# Shaping a nanobody against a DUF4139 protein

The target is a DUF4139 domain-containing protein from an unclassified Chryseobacterium, and this sequence may be just one domain of it.

Target: MNDKANEKFFSSYQEKTFTYDLIIHNNKKEVITIDIKDQIPLSKDESIKIELLQSDNADVDKEKGFLSWNVKISPSETKKFRVSYKVRYPKDFSLSNLK

Starting nanobody: QVQLVESGGGLVQAGGSLRLSCAASGRTDSINGVGWFRQAPGKEREIVGAIYLRIEIIYYADSVRGRVTISRDYAQNTVYLQMNSLKPEDTAVYYCAATRDRDPLSIIDEEAYDYWGQGTQVTVSS

The site centers on two target strands, I24–N26 and I32–D38, and the intervening loop carrying N27 and K28. Numbering is sequential along each chain, without an antibody scheme. All structures and binding effects here are computed, and none is measured. Each mutant is compared with the parent sequence, the best design so far.

## The CDR2 strand and CDR3 loop

What happens with I55E, E56W and I108A? Binder I55 grazes target L22 and I24, E56 lies against target K37 with a backbone hydrogen bond, and I108 rests on target K28 and I32. Predicted binding is improved, and this becomes the parent sequence. W56 keeps the bond and also reaches target D38 and F66, while E55 and A108 make no lasting contact. Binder R65 gains a salt bridge to target D35, S106 bonds to target K28, and L105 adds target I32, though I57 leaves target I24 and I36. The broad tryptophan ring plausibly helps, but its share is not isolated.

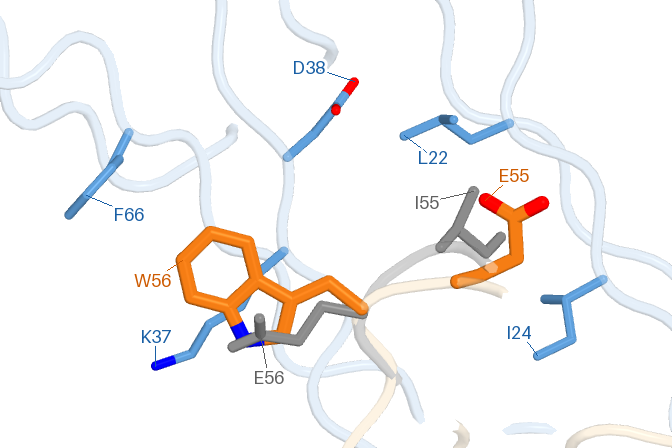
E56W and I55E beside target I24, K37, D38 and F66, with old side chains gray, new ones orange and target residues blue. Throughout, dashed lines are the polar contacts of just the one model drawn; some don't hold up in repeat predictions, and the text doesn't count them.

How do L105M and S106E fare, when L105 nestles among target I24, N26, I32 and I34, and S106 bonds to target K28? The mutant scores far below its parent. It has no reliable placement on the target. Glutamate could pair with lysine, but flexible methionine may fill the hydrophobic patch less snugly.

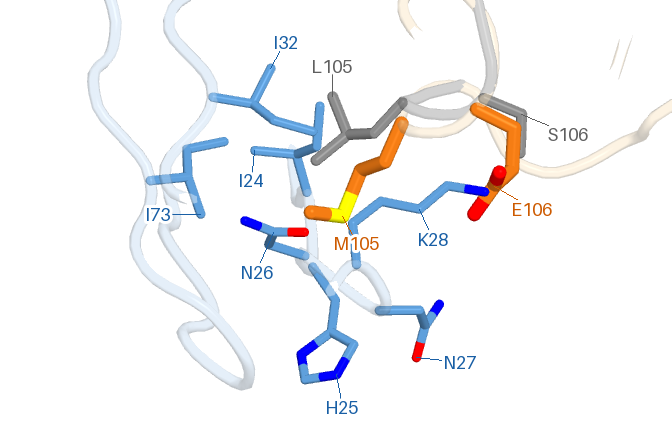
L105M and S106E overlaid on the parent's pose, near target I24, N26, K28 and I32.

Consider I58Q with D109K: what follows, given that I58 bonds to the target D35 backbone and leans on K37, while D109 forms a salt bridge with target K28? Predicted binding is greatly reduced. The docking is uncertain, but putting a positive charge opposite K28 is a likely cost.

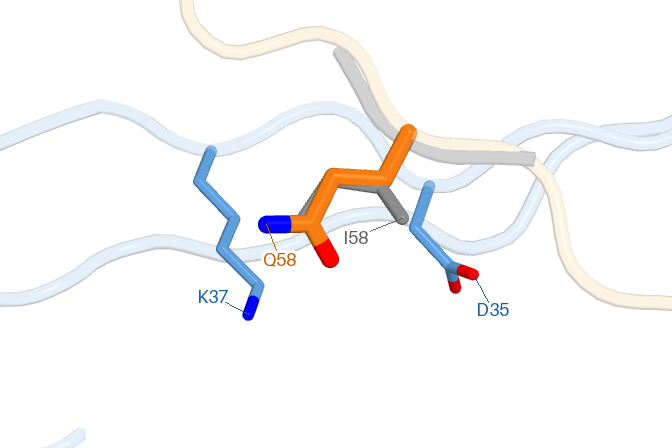
I58Q beside target D35 and K37.

And I57V, I58L and D101I? I57 sits on target I34, I58 against target D35 and K37, and D101 brushes target K28. This is a much poorer predicted binder. No dependable pose emerges, so contacts cannot say whether reshaping the strand or losing an acid matters more.

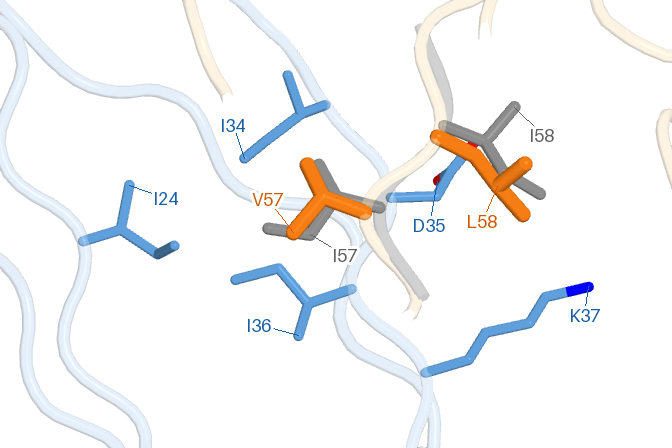
I58L and I57V near target I34, D35, I36 and K37.

What of I57L, L105S and S106L, where I57 touches target I34, L105 fills the neighboring hydrophobic patch, and S106 bonds to target K28? The set is computed to be strongly unfavorable. The complex is left ill-defined. Serine is probably too small and polar for the patch, and leucine at 106 has no hydroxyl to offer.

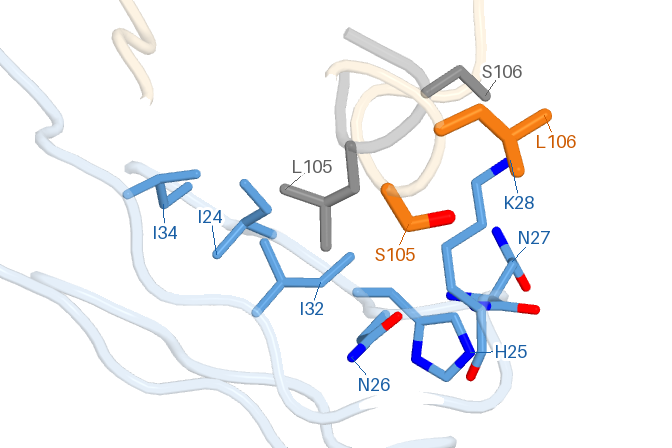
L105S and S106L overlaid on the parent's pose, near target I24, K28, I32 and I34.

Where do Y59F, D103S and L105S lead? Y59 covers target I32 and I34 alongside L105, and D103 hydrogen-bonds to target N27. Predicted binding drops sharply. No trustworthy pose results, and L105S is again a suspect, though never tested alone.

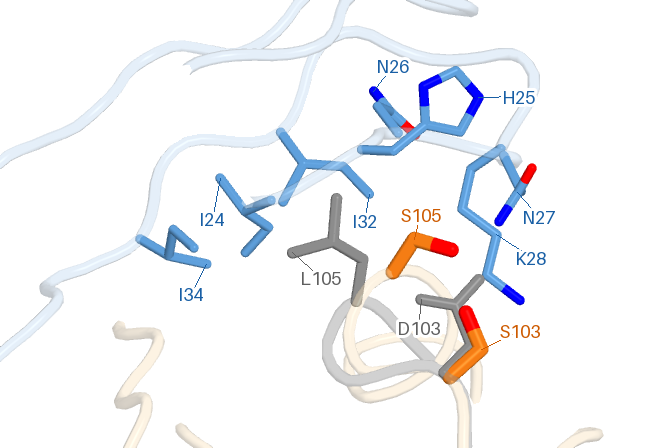
L105S and D103S overlaid on the parent's pose, near target I24, N27, I32 and I34.

What does S30I with W56E do, when S30 has no regular target contact and W56 spans target K37, D38 and F66? It scores well below the parent, a large loss. E56 retains the K37 contacts but loses D38 and F66. Since I30 also stays clear of the target, the missing ring is the likelier cause.

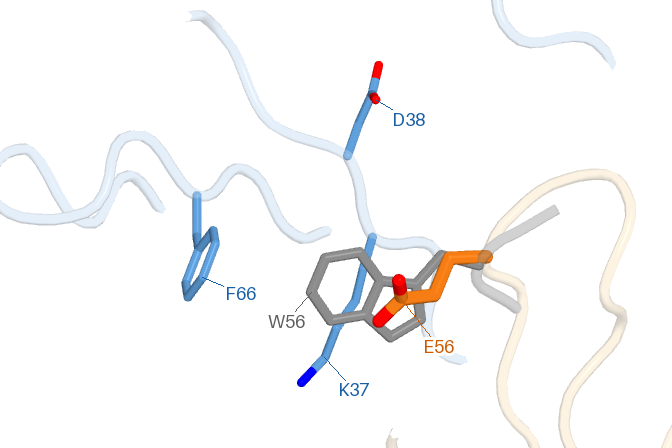
W56E beside target K37, D38 and F66.

Suppose the mutations are I58V, P104L and L105I, with I58 against target D35 and K37, P104 skimming target I24, and L105 in its patch: what then? The result is a far poorer predicted binder. Its position is unresolved. All three remain hydrophobic, so shape or the loss of proline's stiffness may be responsible.

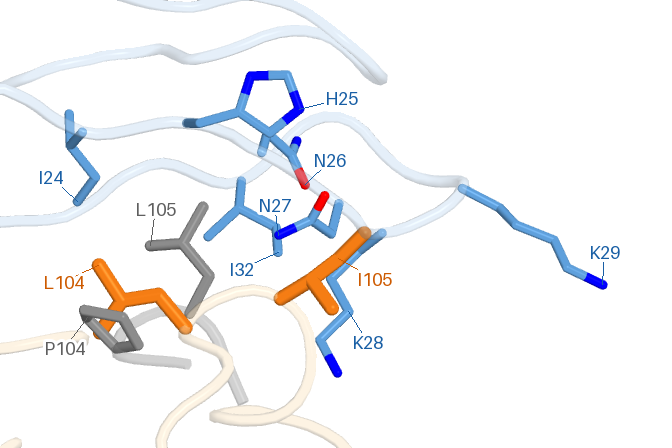
L105I and P104L overlaid on the parent's pose, near target I24, N26 and I32.

How about I58V with D103E and A108V? I58 meets target D35 and K37, D103 bonds to target N27, and A108 has no persistent contact. Predicted binding is reduced. V58 keeps its backbone bond but leaves K37, E103 loses N27, and V108 only grazes target K28 and I32. Binder W56 trades target F66 for D35 and I36, I57 regains target I36, and S106 loses its bond. The new packing apparently fails to repay these losses.

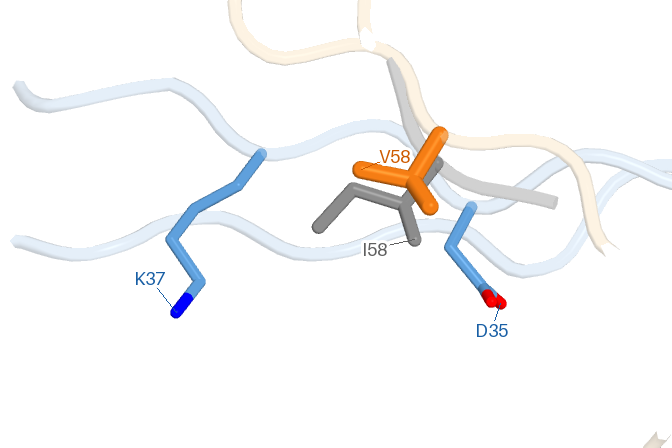
I58V beside target D35 and K37.

## Around target residues 33–37

What comes of I58K and D103S, replacing the isoleucine on target K37 and the aspartate bonded to target N27? The pair is computed to be very unfavorable. There is no convincing pose to inspect. K58 could pair with target D35, but repulsion from K37 or loss of the N27 bond may outweigh that.

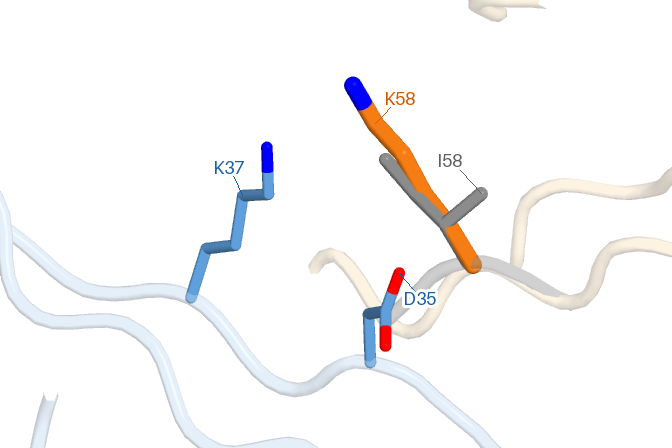
I58K overlaid on the parent's pose, near target D35 and K37.

What about L53W, I57L and A112D, of which only position 57 steadily touches the target, at I34? This mutant falls far below the parent in predicted binding. Its docking is unreliable. Leucine may suit the strand less than β-branched isoleucine, although the other mutations could disturb the loops.

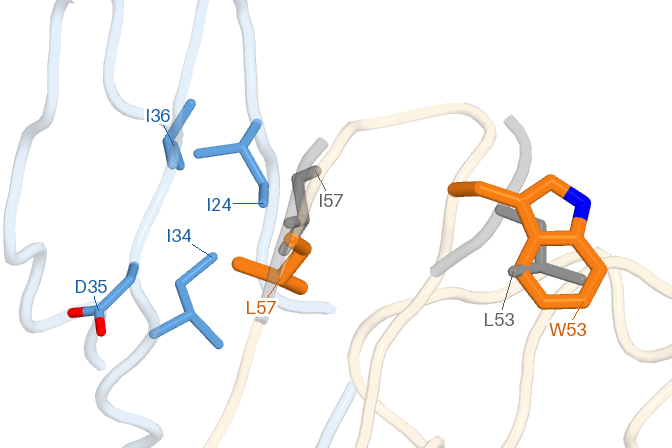
I57L and L53W overlaid on the parent's pose, near target I24, I34 and I36.

And I58M with Y59H, where I58 lies against target D35 and K37 and Y59 covers target I32 and I34? This is a better predicted binder and becomes the parent sequence. M58 keeps the backbone bond and now packs against both D35 and K37. H59 exchanges tyrosine's packing for a hydrogen bond to the target T33 backbone. Methionine's long, uncharged chain may lie well along both side chains, but the two mutations cannot be credited separately.

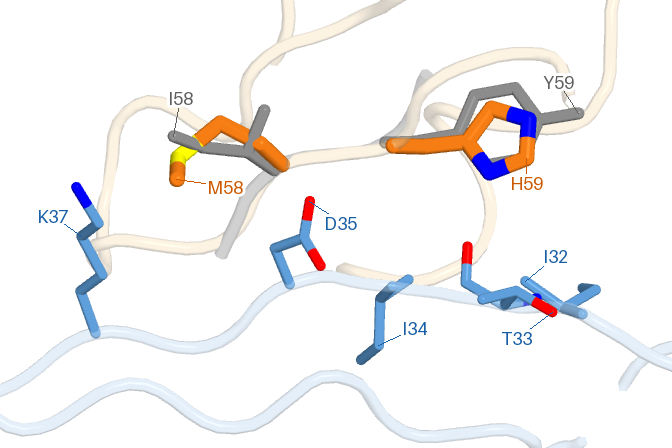
I58M and Y59H beside target T33, I34, D35 and K37.

## The isoleucine patch and its borders

How does the new parent respond to I57F, D103E and A108V? I57 rests on target I34, D103 brushes target N27 and K28, and A108 grazes target I32. Predicted binding is much reduced. F57 moves onto target I24 and I36, V108 presses on I32, E103 only skims N27, and binder D109 adds packing on K28. Meanwhile binder M58 loses target K37, P104 loses I24, and S106 loses K28. The added bulk may displace these neighbors.

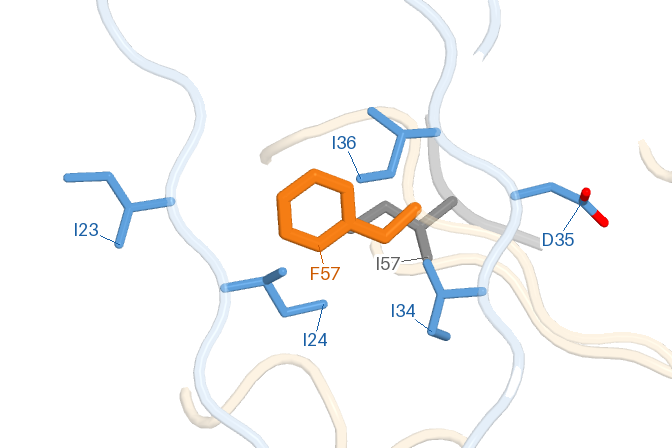
I57F near target I24, I34 and I36.

What follows from P104A, L105P and A108S, when P104 now sits on target I24, L105 fills the patch, and A108 is lightly against target I32? The mutant scores far lower. It finds no settled pose. Shifting the proline probably reshapes CDR3 while removing leucine's reach.

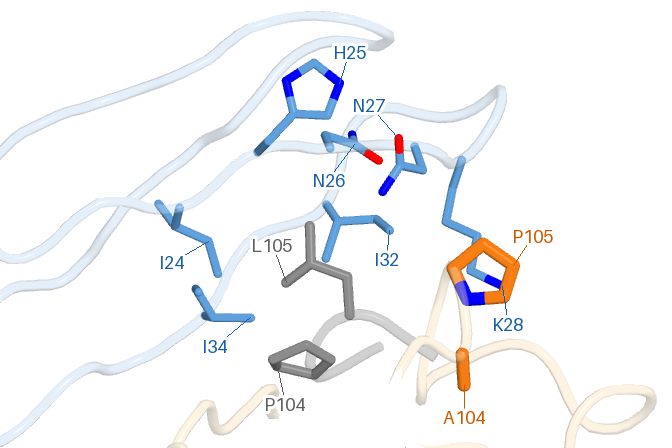
L105P and P104A overlaid on the parent's pose, near target I24, N26, I32 and I34.

Take H59N and D103T: what happens when H59 bonds to the target T33 backbone and D103 lightly touches target N27 and K28? The computed effect is strongly unfavorable. The pose is doubtful. Asparagine may not reproduce histidine's geometry, or D103 may support the loop in ways its contacts do not show.

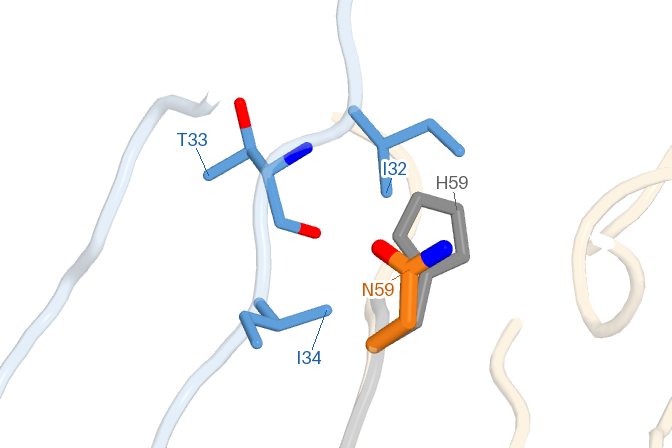
H59N overlaid on the parent's pose, near target I32, T33 and I34.

How do W56H and P104V compare, replacing the ring across target K37, D38 and F66 and the proline on target I24? They give a much poorer predicted binder. No firm placement emerges. Histidine, like glutamate, offers less surface than tryptophan, and valine may loosen CDR3.

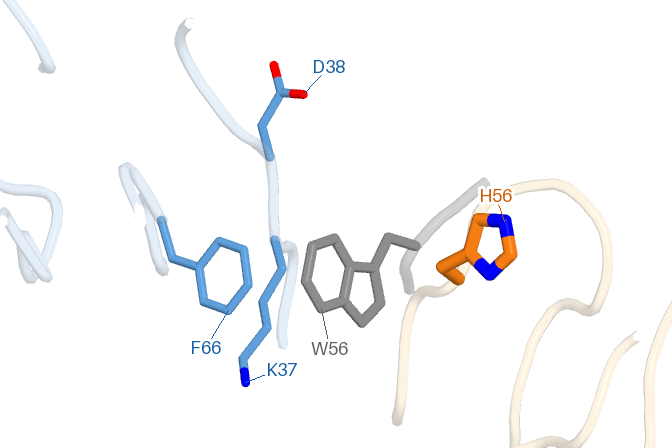
W56H overlaid on the parent's pose, near target K37, D38 and F66.

And I57L, D103N and L105F, with I57 on target I34, D103 near target N27 and K28, and L105 among the target isoleucines? Predicted binding falls steeply. The arrangement is again uncertain. Phenylalanine may overfill the patch, though the other two mutations could contribute.

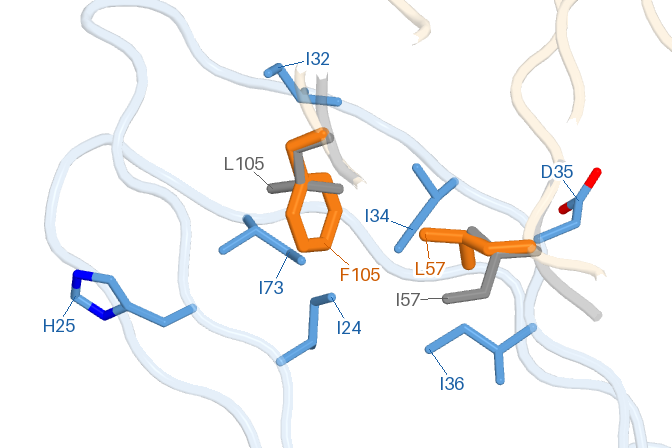
L105F and I57L overlaid on the parent's pose, near target I24, I32, I34 and I36.

## The interface as a whole

The best design carries I55E, E56W, I58M, Y59H and I108A. It scores far above the starting nanobody, and its modelled interface is moderately confident.

Final sequence: QVQLVESGGGLVQAGGSLRLSCAASGRTDSINGVGWFRQAPGKEREIVGAIYLREWIMHYADSVRGRVTISRDYAQNTVYLQMNSLKPEDTAVYYCAATRDRDPLSIADEEAYDYWGQGTQVTVSS

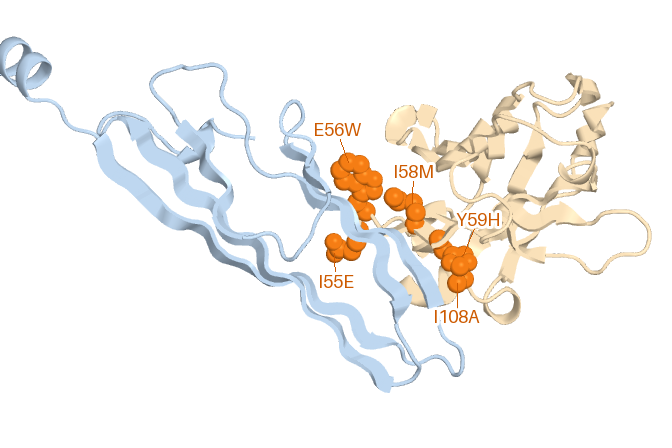
The final complex, target pale blue and binder pale orange, with side chains that differ from the start as orange spheres.

The predictions favor a CDR2 strand whose backbone bonds to target K37 and D35 through positions 56 and 58. They prefer a large aromatic at 56, isoleucine at 57 over target I34, methionine at 58, and histidine at 59 bonding to target T33, with framework R65 pairing with target D35.

In CDR3, they favor P104 on target I24, L105 among target I24, N26, I32 and I34, and a hydroxyl at 106 and an acid at 109 for target K28.

They argue against shrinking W56, placing lysine opposite target K28 or K37, and replacing I57, D103, P104 or L105, even with similar residues. Every mutant altering those four positions scores lower, though always with other mutations alongside.